The target was thioredoxin from Fusobacterium.

Target sequence: MSSLINLNEITFKEEVINNKGIVIVDFWAEWCGPCKVLAPILEEISEEGKVKIYKVNVDENPSLAGQFGIKSIPTMVVFENGIRVDQVVGLRPKEEIKEKLAAY

Starting antibody Fv, each chain numbered sequentially: VH: EVQLQQSGPELEKPGASVKISCKASGYTGILDVMNWVKQSNGKSLEWIGNILIFFDETSYNQKFKGRATLTVDKSSSTAYMQLKSLTSEDSAVYYCARFLDPLMGDSYWGQGTTLTVSS VL: DIQMTQSPASLSASVGETVTITCRASKNIKKRLAWYQQKQGKSPQLLVYNANKLAEGVPSRFSGSGSGTQFSLKINSLQPEDFGSYYCQHFELHSVTFGGGTKLEIK

Predicted structure:
Amino acid sequence: MSSLINLNEITFKEEVINNKGIVIVDFWAEWCGPCKVLAPILEEISEEGKVKIYKVNVDENPSLAGQFGIKSIPTMVVFENGIRVDQVVGLRPKEEIKEKLAAY
Amino acid sequence: EVQLQQSGPELEKPGASVKISCKASGYTGILDVMNWVKQSNGKSLEWIGNILIFFDETSYNQKFKGRATLTVDKSSSTAYMQLKSLTSEDSAVYYCARFLDPLMGDSYWGQGTTLTVSS
Amino acid sequence: DIQMTQSPASLSASVGETVTITCRASKNIKKRLAWYQQKQGKSPQLLVYNANKLAEGVPSRFSGSGSGTQFSLKINSLQPEDFGSYYCQHFELHSVTFGGGTKLEIK
Repeated sequence: MSSLINLNEITFKEEVINNKGIVIVDFWAEWCGPCKVLAPILEEISEEGKVKIYKVNVDENPSLAGQFGIKSIPTMVVFENGIRVDQVVGLRPKEEIKEKLAAY
Repeated sequence: EVQLQQSGPELEKPGASVKISCKASGYTGILDVMNWVKQSNGKSLEWIGNILIFFDETSYNQKFKGRATLTVDKSSSTAYMQLKSLTSEDSAVYYCARFLDPLMGDSYWGQGTTLTVSS
Repeated sequence: DIQMTQSPASLSASVGETVTITCRASKNIKKRLAWYQQKQGKSPQLLVYNANKLAEGVPSRFSGSGSGTQFSLKINSLQPEDFGSYYCQHFELHSVTFGGGTKLEIK
């Protein structure tokens, strides 16, 4: 399993909504095979130290996932100063993810 | 299609309070943020504040802090803006709005509510 | 704490002309800027978001440009329905600022 921190509604408000910087949130579930493939990729990117990456389990947080219109997983959402500014639906190679994040 | 329907015109005296409503319809389940804007003399647009509905969090323009109160009734999908201690300078058109969703590129504004404050 | 300075405050032009309205932010806001059109007696309507993306249904004669602190709205080949007021807007989750507006009048 990923070593990235899973958020709930309270910690999401603190770490994402009230964060002035760039935060990436990976919406996932235990039953989602592609999510498990994505997790180590995101761990590598997080370890490079340039971005904060969190996870939200959609089965544990269905209302939070619904708030952002998450219709399929994995979905990676980019937040800037608490505002959703980009998203990536589905599994992507590490370099594609890094290229998208370089614009932030 | 989302529509924002505001309550009708208000006439008040200085020192009174007013509460303007904004009912959202056509939403498929998410009224995530509601903004309130004052327009004076058909020109100046001033942000009053907003409410993050899911997180129950409000933010106010410093100019209106202490006088404006933003609330929402989730069961009726209705947002409210209360403004107290009215003066003639509060005479304006007031809008509720969901501004921009940066990913979807859409924006929704109510039709406006005219407030007249006169002695 | 971001201030938006919009110019000009008013502008006269003829149908068929091209006009440019500018907006300057007091701080770097990247591309987090929108443009609105407001016709007399109506609520504002979104024209441009993320500095340069046209909202749905907006004619291609409108274009936005800029990033950082300097932004422009260009209206090519003005039509009679384009006369009205224009506003730039920057918003953050907890703070929203509008430019002072530009009234575009027929010459």

All structures and binding effects here came from computation rather than measurement.

## Design 1

The VH mutations G29S, V33P, E57Q and L103I were together predicted to be beneficial, and this design became the incumbent. VH Gln57 still lay against target Lys13 and added a hydrogen bond to target Asn18. VH Ile103 kept target Arg84 and Gln87 but gave up Val85 and Asp86. VH residues 29 and 33 made no lasting contact, although nearby VH Asp32 gained a hydrogen bond to target Gln67. No single mutation could be credited.

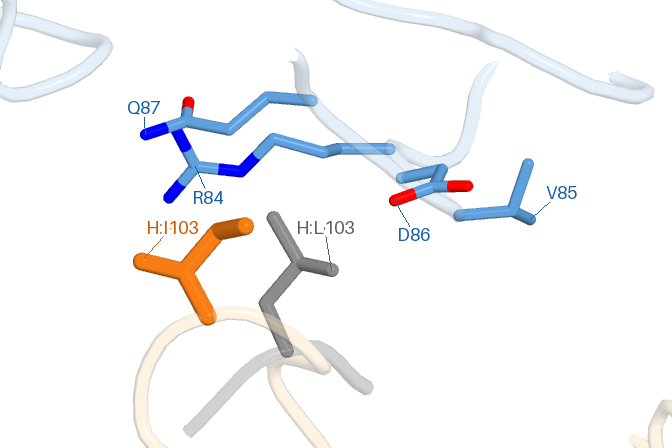
VH L103I beside target Arg84 to Gln87, with the old side chain gray, the new one orange and target residues blue. Dashes in these pictures mark polar contacts in a single prediction; the text goes by what most predictions agree on, which may be fewer bonds.

## Design 2

With VH D32N, L52S and P102S plus VL R32Y, predicted binding was weaker. VL Tyr32 traded a salt bridge to target Glu80 for a hydrogen bond, VH Asn32 lost target Gln67, and VH Ser102 only grazed target Arg84 and Val85. The lost charge pair and looser packing may both have mattered.

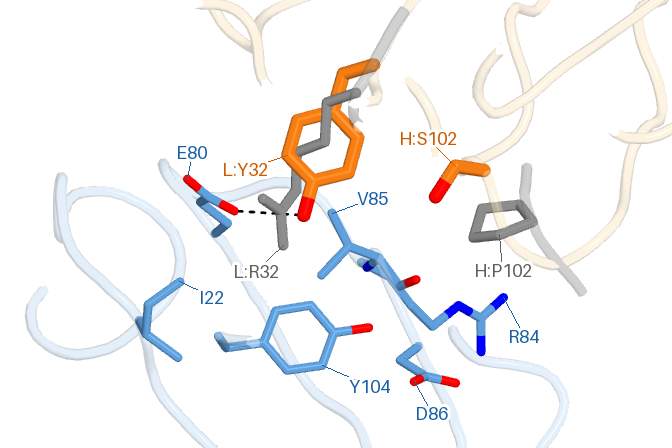
VL R32Y and VH P102S near target Glu80, Arg84 and Val85.

## Design 3

VH I30F and S107D weakened the modelled interaction. VH Phe30 reached target Gln67, but VH Asp32 lost its hydrogen bond there, and VH Phe55 lost target Leu64 and its backbone bond to Lys13. VH residue 107 made no stable contact before or after, so any effect it had was probably indirect.

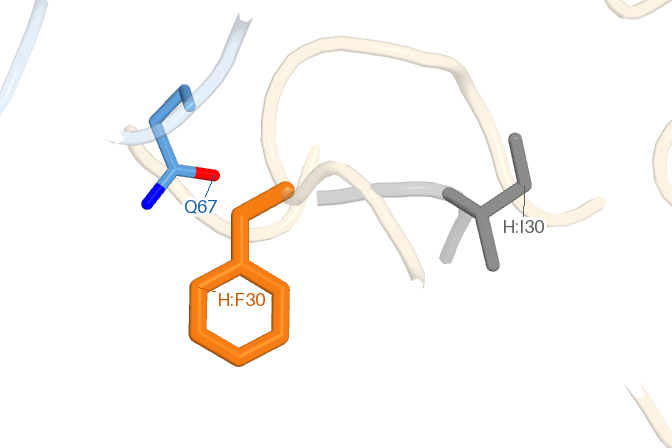
VH I30F near target Gln67, with the old binder overlaid on the new pose.

## Design 4

VH D32R with VL F91S was predicted to be strongly deleterious. The arginine dropped the hydrogen bond to target Gln67, and the small serine left target Ile83 without its aromatic partner. New hydrogen bonds to Gln67 from VH Ser29 and Ile30 apparently did not compensate.

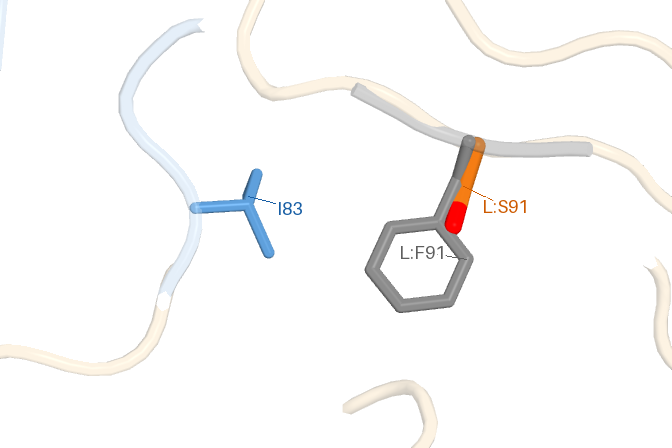
VL F91S beside target Ile83.

## Design 5

VH F55S alone made predicted binding far weaker, and the complex could no longer be modelled with confidence. The ring had nestled among target Phe12, Lys13, Ile17, Leu64 and Phe68, a largely hydrophobic patch formed by helices. Serine was presumably too small and polar to fill it.

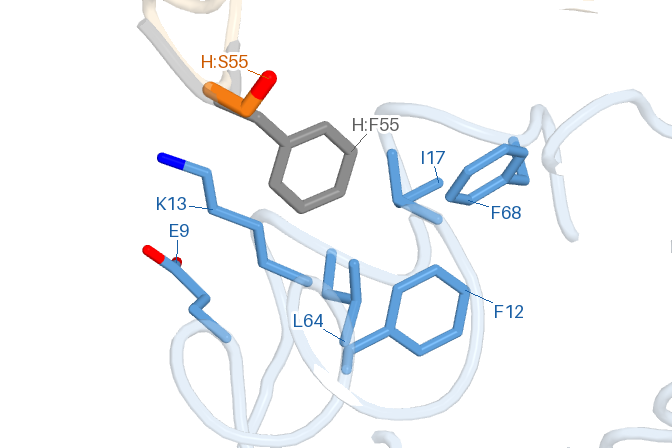
VH F55S, overlaid on the incumbent's pose, among target Phe12, Lys13, Ile17, Leu64 and Phe68.

## Design 6

The design carrying VL F91R and L93K was far inferior by the score. Both original side chains had rested on target Ile83. VL Arg91 lost that contact, while VL Lys93 kept it and bonded to the backbone of target Ile17. The binder shifted, suggesting that two positive charges suited this nonpolar spot poorly.

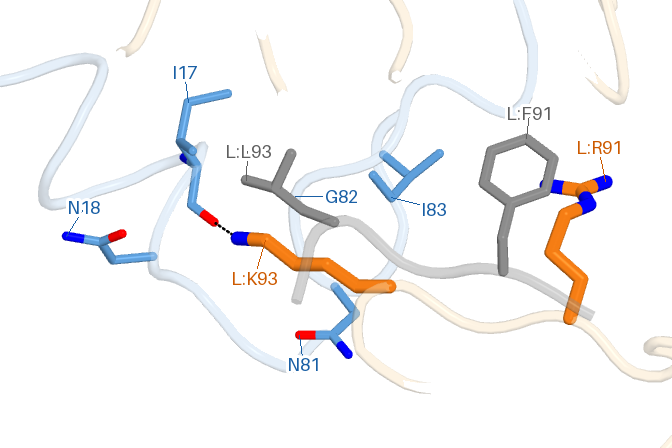
VL L93K and F91R near target Ile17, Asn81 and Ile83.

## Design 7

After VL E92K and L93A, the modelled interaction got much weaker. VL Lys92 lost the hydrogen bond to target Asn81 and lay against Glu80, while VL Ala93 offered target Ile83 less nonpolar surface. The binder moved, and VH Phe54 parted from target Ser63 and Leu64.

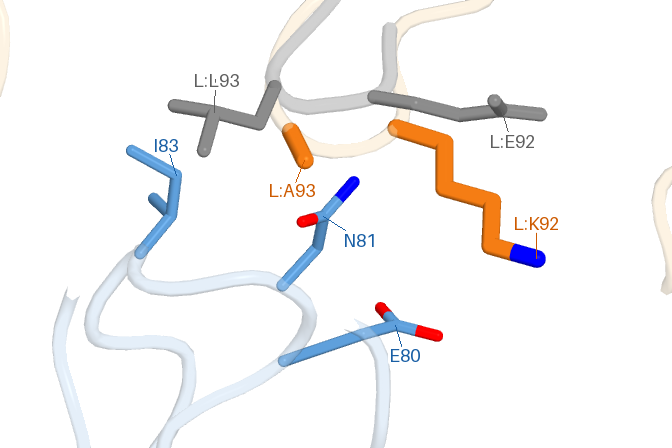
VL L93A and E92K near target Glu80, Asn81 and Ile83, with the old binder overlaid on the new pose.

## Design 8

VH L52I and F55H with VL R32L and L93D were predicted to be highly deleterious. No reliable pose emerged, leaving only the old contacts as clues. The mutations put a more polar ring at VH 55, removed the charge that paired with target Glu80, and replaced a leucine on target Ile83 with an acid.

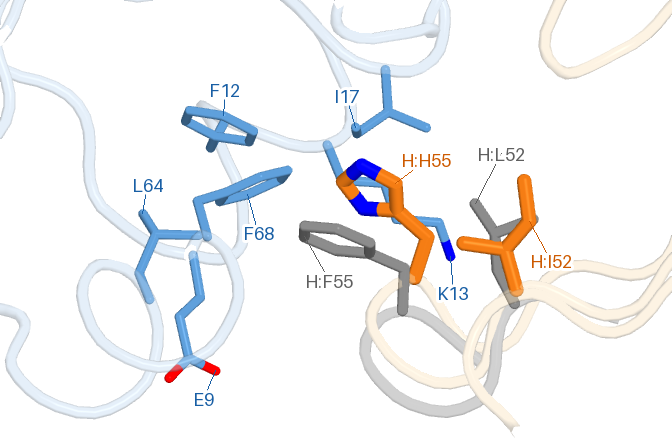
VH F55H and L52I, overlaid on the incumbent's pose, near target Phe12, Ile17 and Leu64.

## Design 9

Combining VH D32S, F54Y and D101P with VL L93D gave much weaker predicted binding. VH Tyr54 gained hydrogen bonds to target Glu9 and Ser63, but VH Pro101 could not form the salt bridge to target Arg84. In the shifted pose, VH Ser32 lost target Gln67 and VL Asp93 lost target Ile83. These losses seemingly outweighed the new bonds.

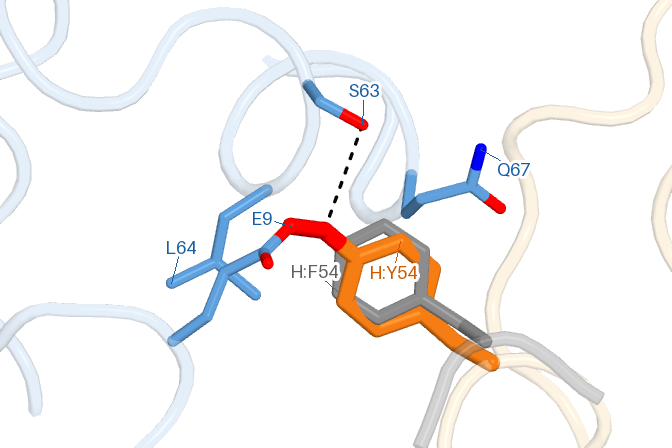
VH F54Y beside target Glu9, Ser63, Leu64 and Gln67.

## Design 10

VH D101T and P102F plus VL R32E and L93F produced a design far inferior by the score, with no trustworthy placement on the target. The partners of target Arg84 and Glu80 were both gone, and VL Glu32 may have repelled Glu80. The effects of the two new rings could not be separated out.

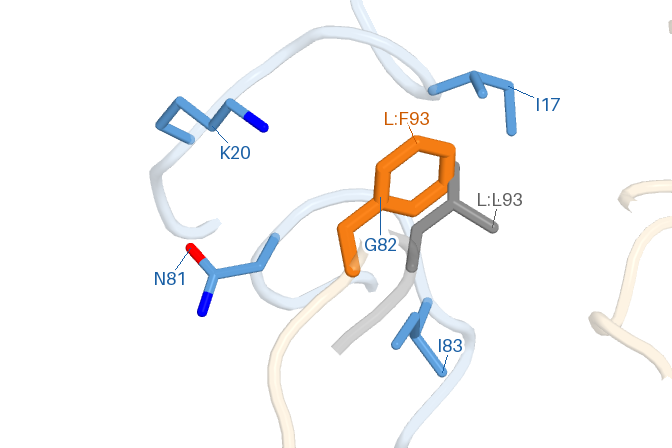
VL L93F near target Ile17, Gly82 and Ile83.

## Design 11

With VH D101W and I103Q and VL K30F and F91K, predicted binding was far weaker and the pose uncertain. The replaced residues had formed salt bridges with target Arg84 and Glu80 and leaned on Gln87 and Ile83. Any of these losses could have contributed.

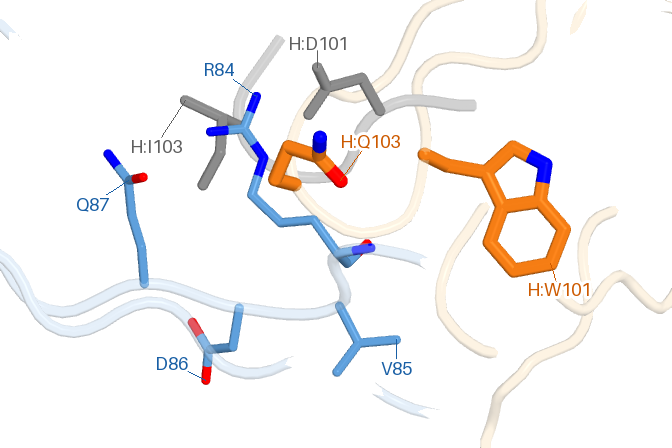
VH I103Q and D101W, overlaid on the incumbent's pose, beside target Arg84 to Gln87.

## Design 12

VH I30F and L100V strengthened the modelled interaction, giving a new incumbent. VH Phe30 reached target Gly69, where isoleucine had made no lasting contact, while VH residue 100 stayed off the target. Since I30F also appeared in design 3, the accompanying mutation probably decided the difference, though neither partner touched the target steadily.

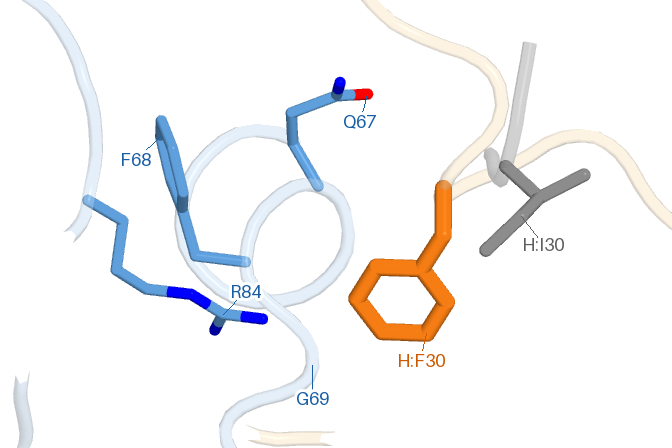
VH I30F near target Gln67, Phe68 and Gly69.

## Design 13

VH S29Y, F55R and P102W with VL H94Q were predicted to be severely deleterious, and no dependable pose was found. Replacing VH Phe55 in its hydrophobic patch with a charged residue was a likely cause, in line with design 5. The bulky VH Trp102 might also have crowded target Val85.

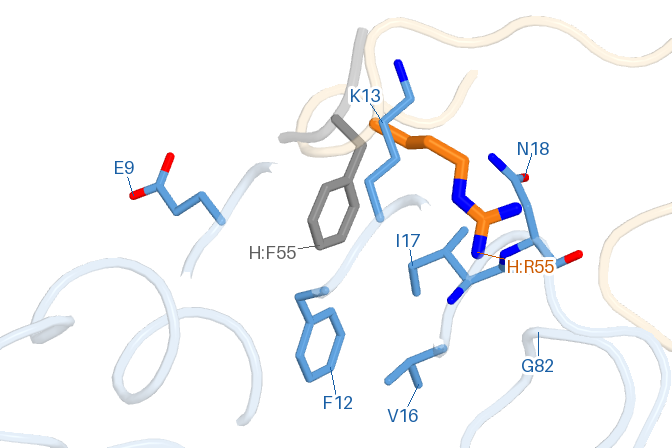
VH F55R, overlaid on the incumbent's pose, near target Phe12, Lys13 and Ile17.

## Design 14

VH F30P and I103M plus VL F91R and E92D left the design inferior by the score. VH Pro30 touched target Gln67 instead of Gly69, and VL Arg32 lost target Val85. Yet VH Met103 added Val85, VL Arg91 stayed on target Ile83, and VL Asp92 kept target Asn81, so the contacts did not clearly explain the decline.

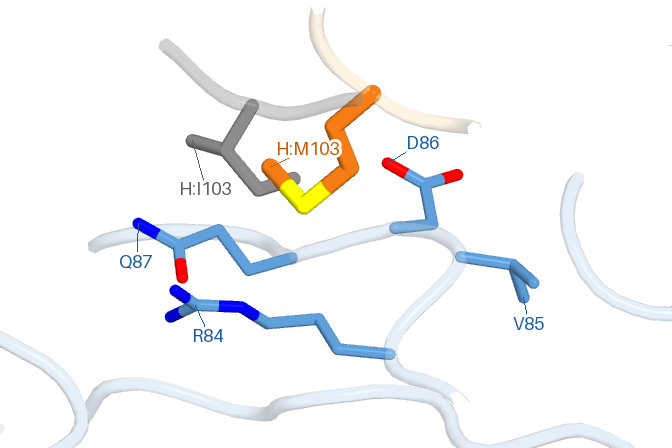
VH I103M along target Arg84 to Gln87.

## Design 15

With VH F30L, D32L and D56G and VL F91G, the modelled interaction got far weaker. VL Gly91 had no side chain to offer target Ile83, VH Leu32 lost the bond to target Gln67, and VH Phe55 slipped off target Leu64 and Phe68. Design 4 had suffered these same losses.

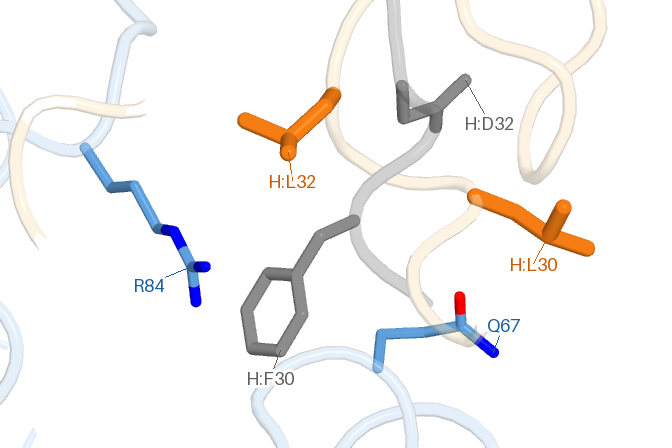
VH F30L and D32L near target Gln67 and Arg84, with the old binder overlaid on the new pose.

## Design 16

VH P102V alone was predicted to be beneficial and was carried into the incumbent. Proline and valine both sat against target Val85, so no new contact accounted for the gain. Valine may have fitted that nonpolar side chain better or allowed the loop more freedom.

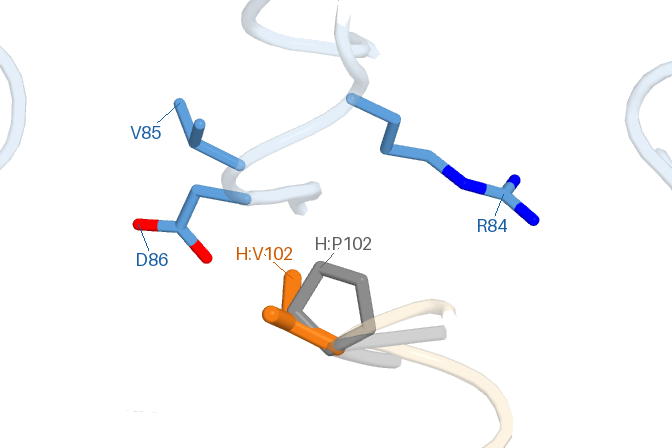
VH P102V beside target Arg84, Val85 and Asp86.

## Design 17

VH F54Q and I103T made predicted binding much weaker. VH Gln54 exchanged broad packing across target Glu9, Ser63, Leu64 and Gln67 for a hydrogen bond to Glu9. VH Thr103 touched target Val85 instead of Arg84, Asp86 and Gln87, and VL Arg32 lost its salt bridge. Losing nonpolar surface at both sites probably loosened the fit.

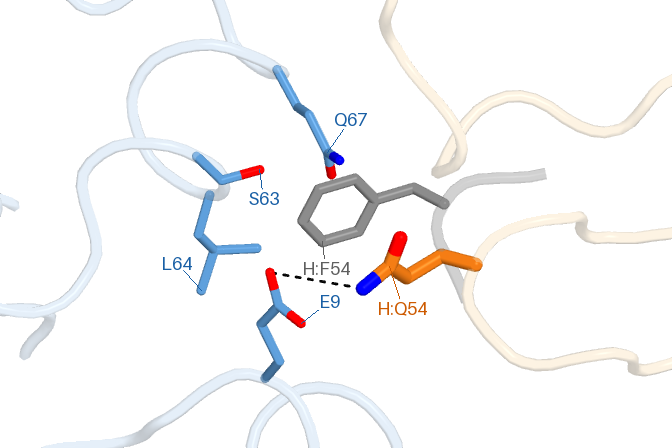
VH F54Q beside target Glu9, Ser63, Leu64 and Gln67.

## The final design

Design 16 was the overall best, far superior to the start by the score and with a confidently predicted interface. It carried VH G29S, I30F, V33P, E57Q, L100V, P102V and L103I, with VL unchanged.

Final sequence: VH: EVQLQQSGPELEKPGASVKISCKASGYTSFLDPMNWVKQSNGKSLEWIGNILIFFDQTSYNQKFKGRATLTVDKSSSTAYMQLKSLTSEDSAVYYCARFVDVIMGDSYWGQGTTLTVSS VL: DIQMTQSPASLSASVGETVTITCRASKNIKKRLAWYQQKQGKSPQLLVYNANKLAEGVPSRFSGSGSGTQFSLKINSLQPEDFGSYYCQHFELHSVTFGGGTKLEIK

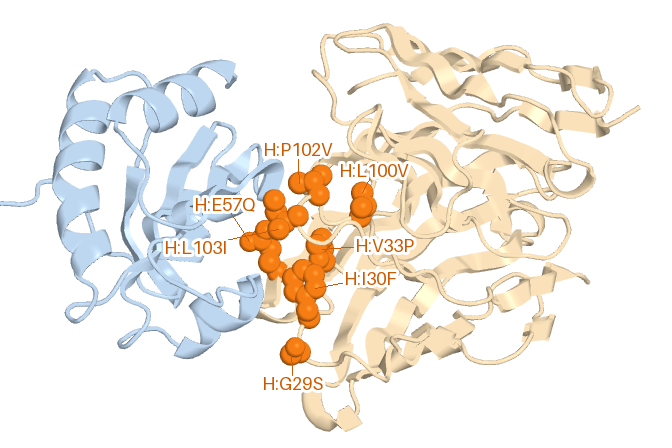
The final complex, with the target pale blue, the binder pale orange and the mutated side chains as orange spheres.

Against the target's helices, the predictions favored aromatic rings at VH 54 and 55, with the clearest evidence for VH Phe55. Nearby, VH Asp32 and Gln57 supplied hydrogen bonds to target Gln67 and Asn18, and VH Phe30 rested on Gln67 in the final model.

Along the target strand from Ile83 to Gln87, they favored nonpolar side chains: VL Phe91 and Leu93 on Ile83, VH Val102 on Val85, and VH Ile103 alongside. Complementary charges flanked these, with VH Asp101 facing target Arg84 and VL Lys30 and Arg32 facing target Glu80.

Although most mutations were tested only in groups, the predictions argued against making the hydrophobic anchors small or charged, removing the salt bridges, or giving up broad packing for an extra hydrogen bond.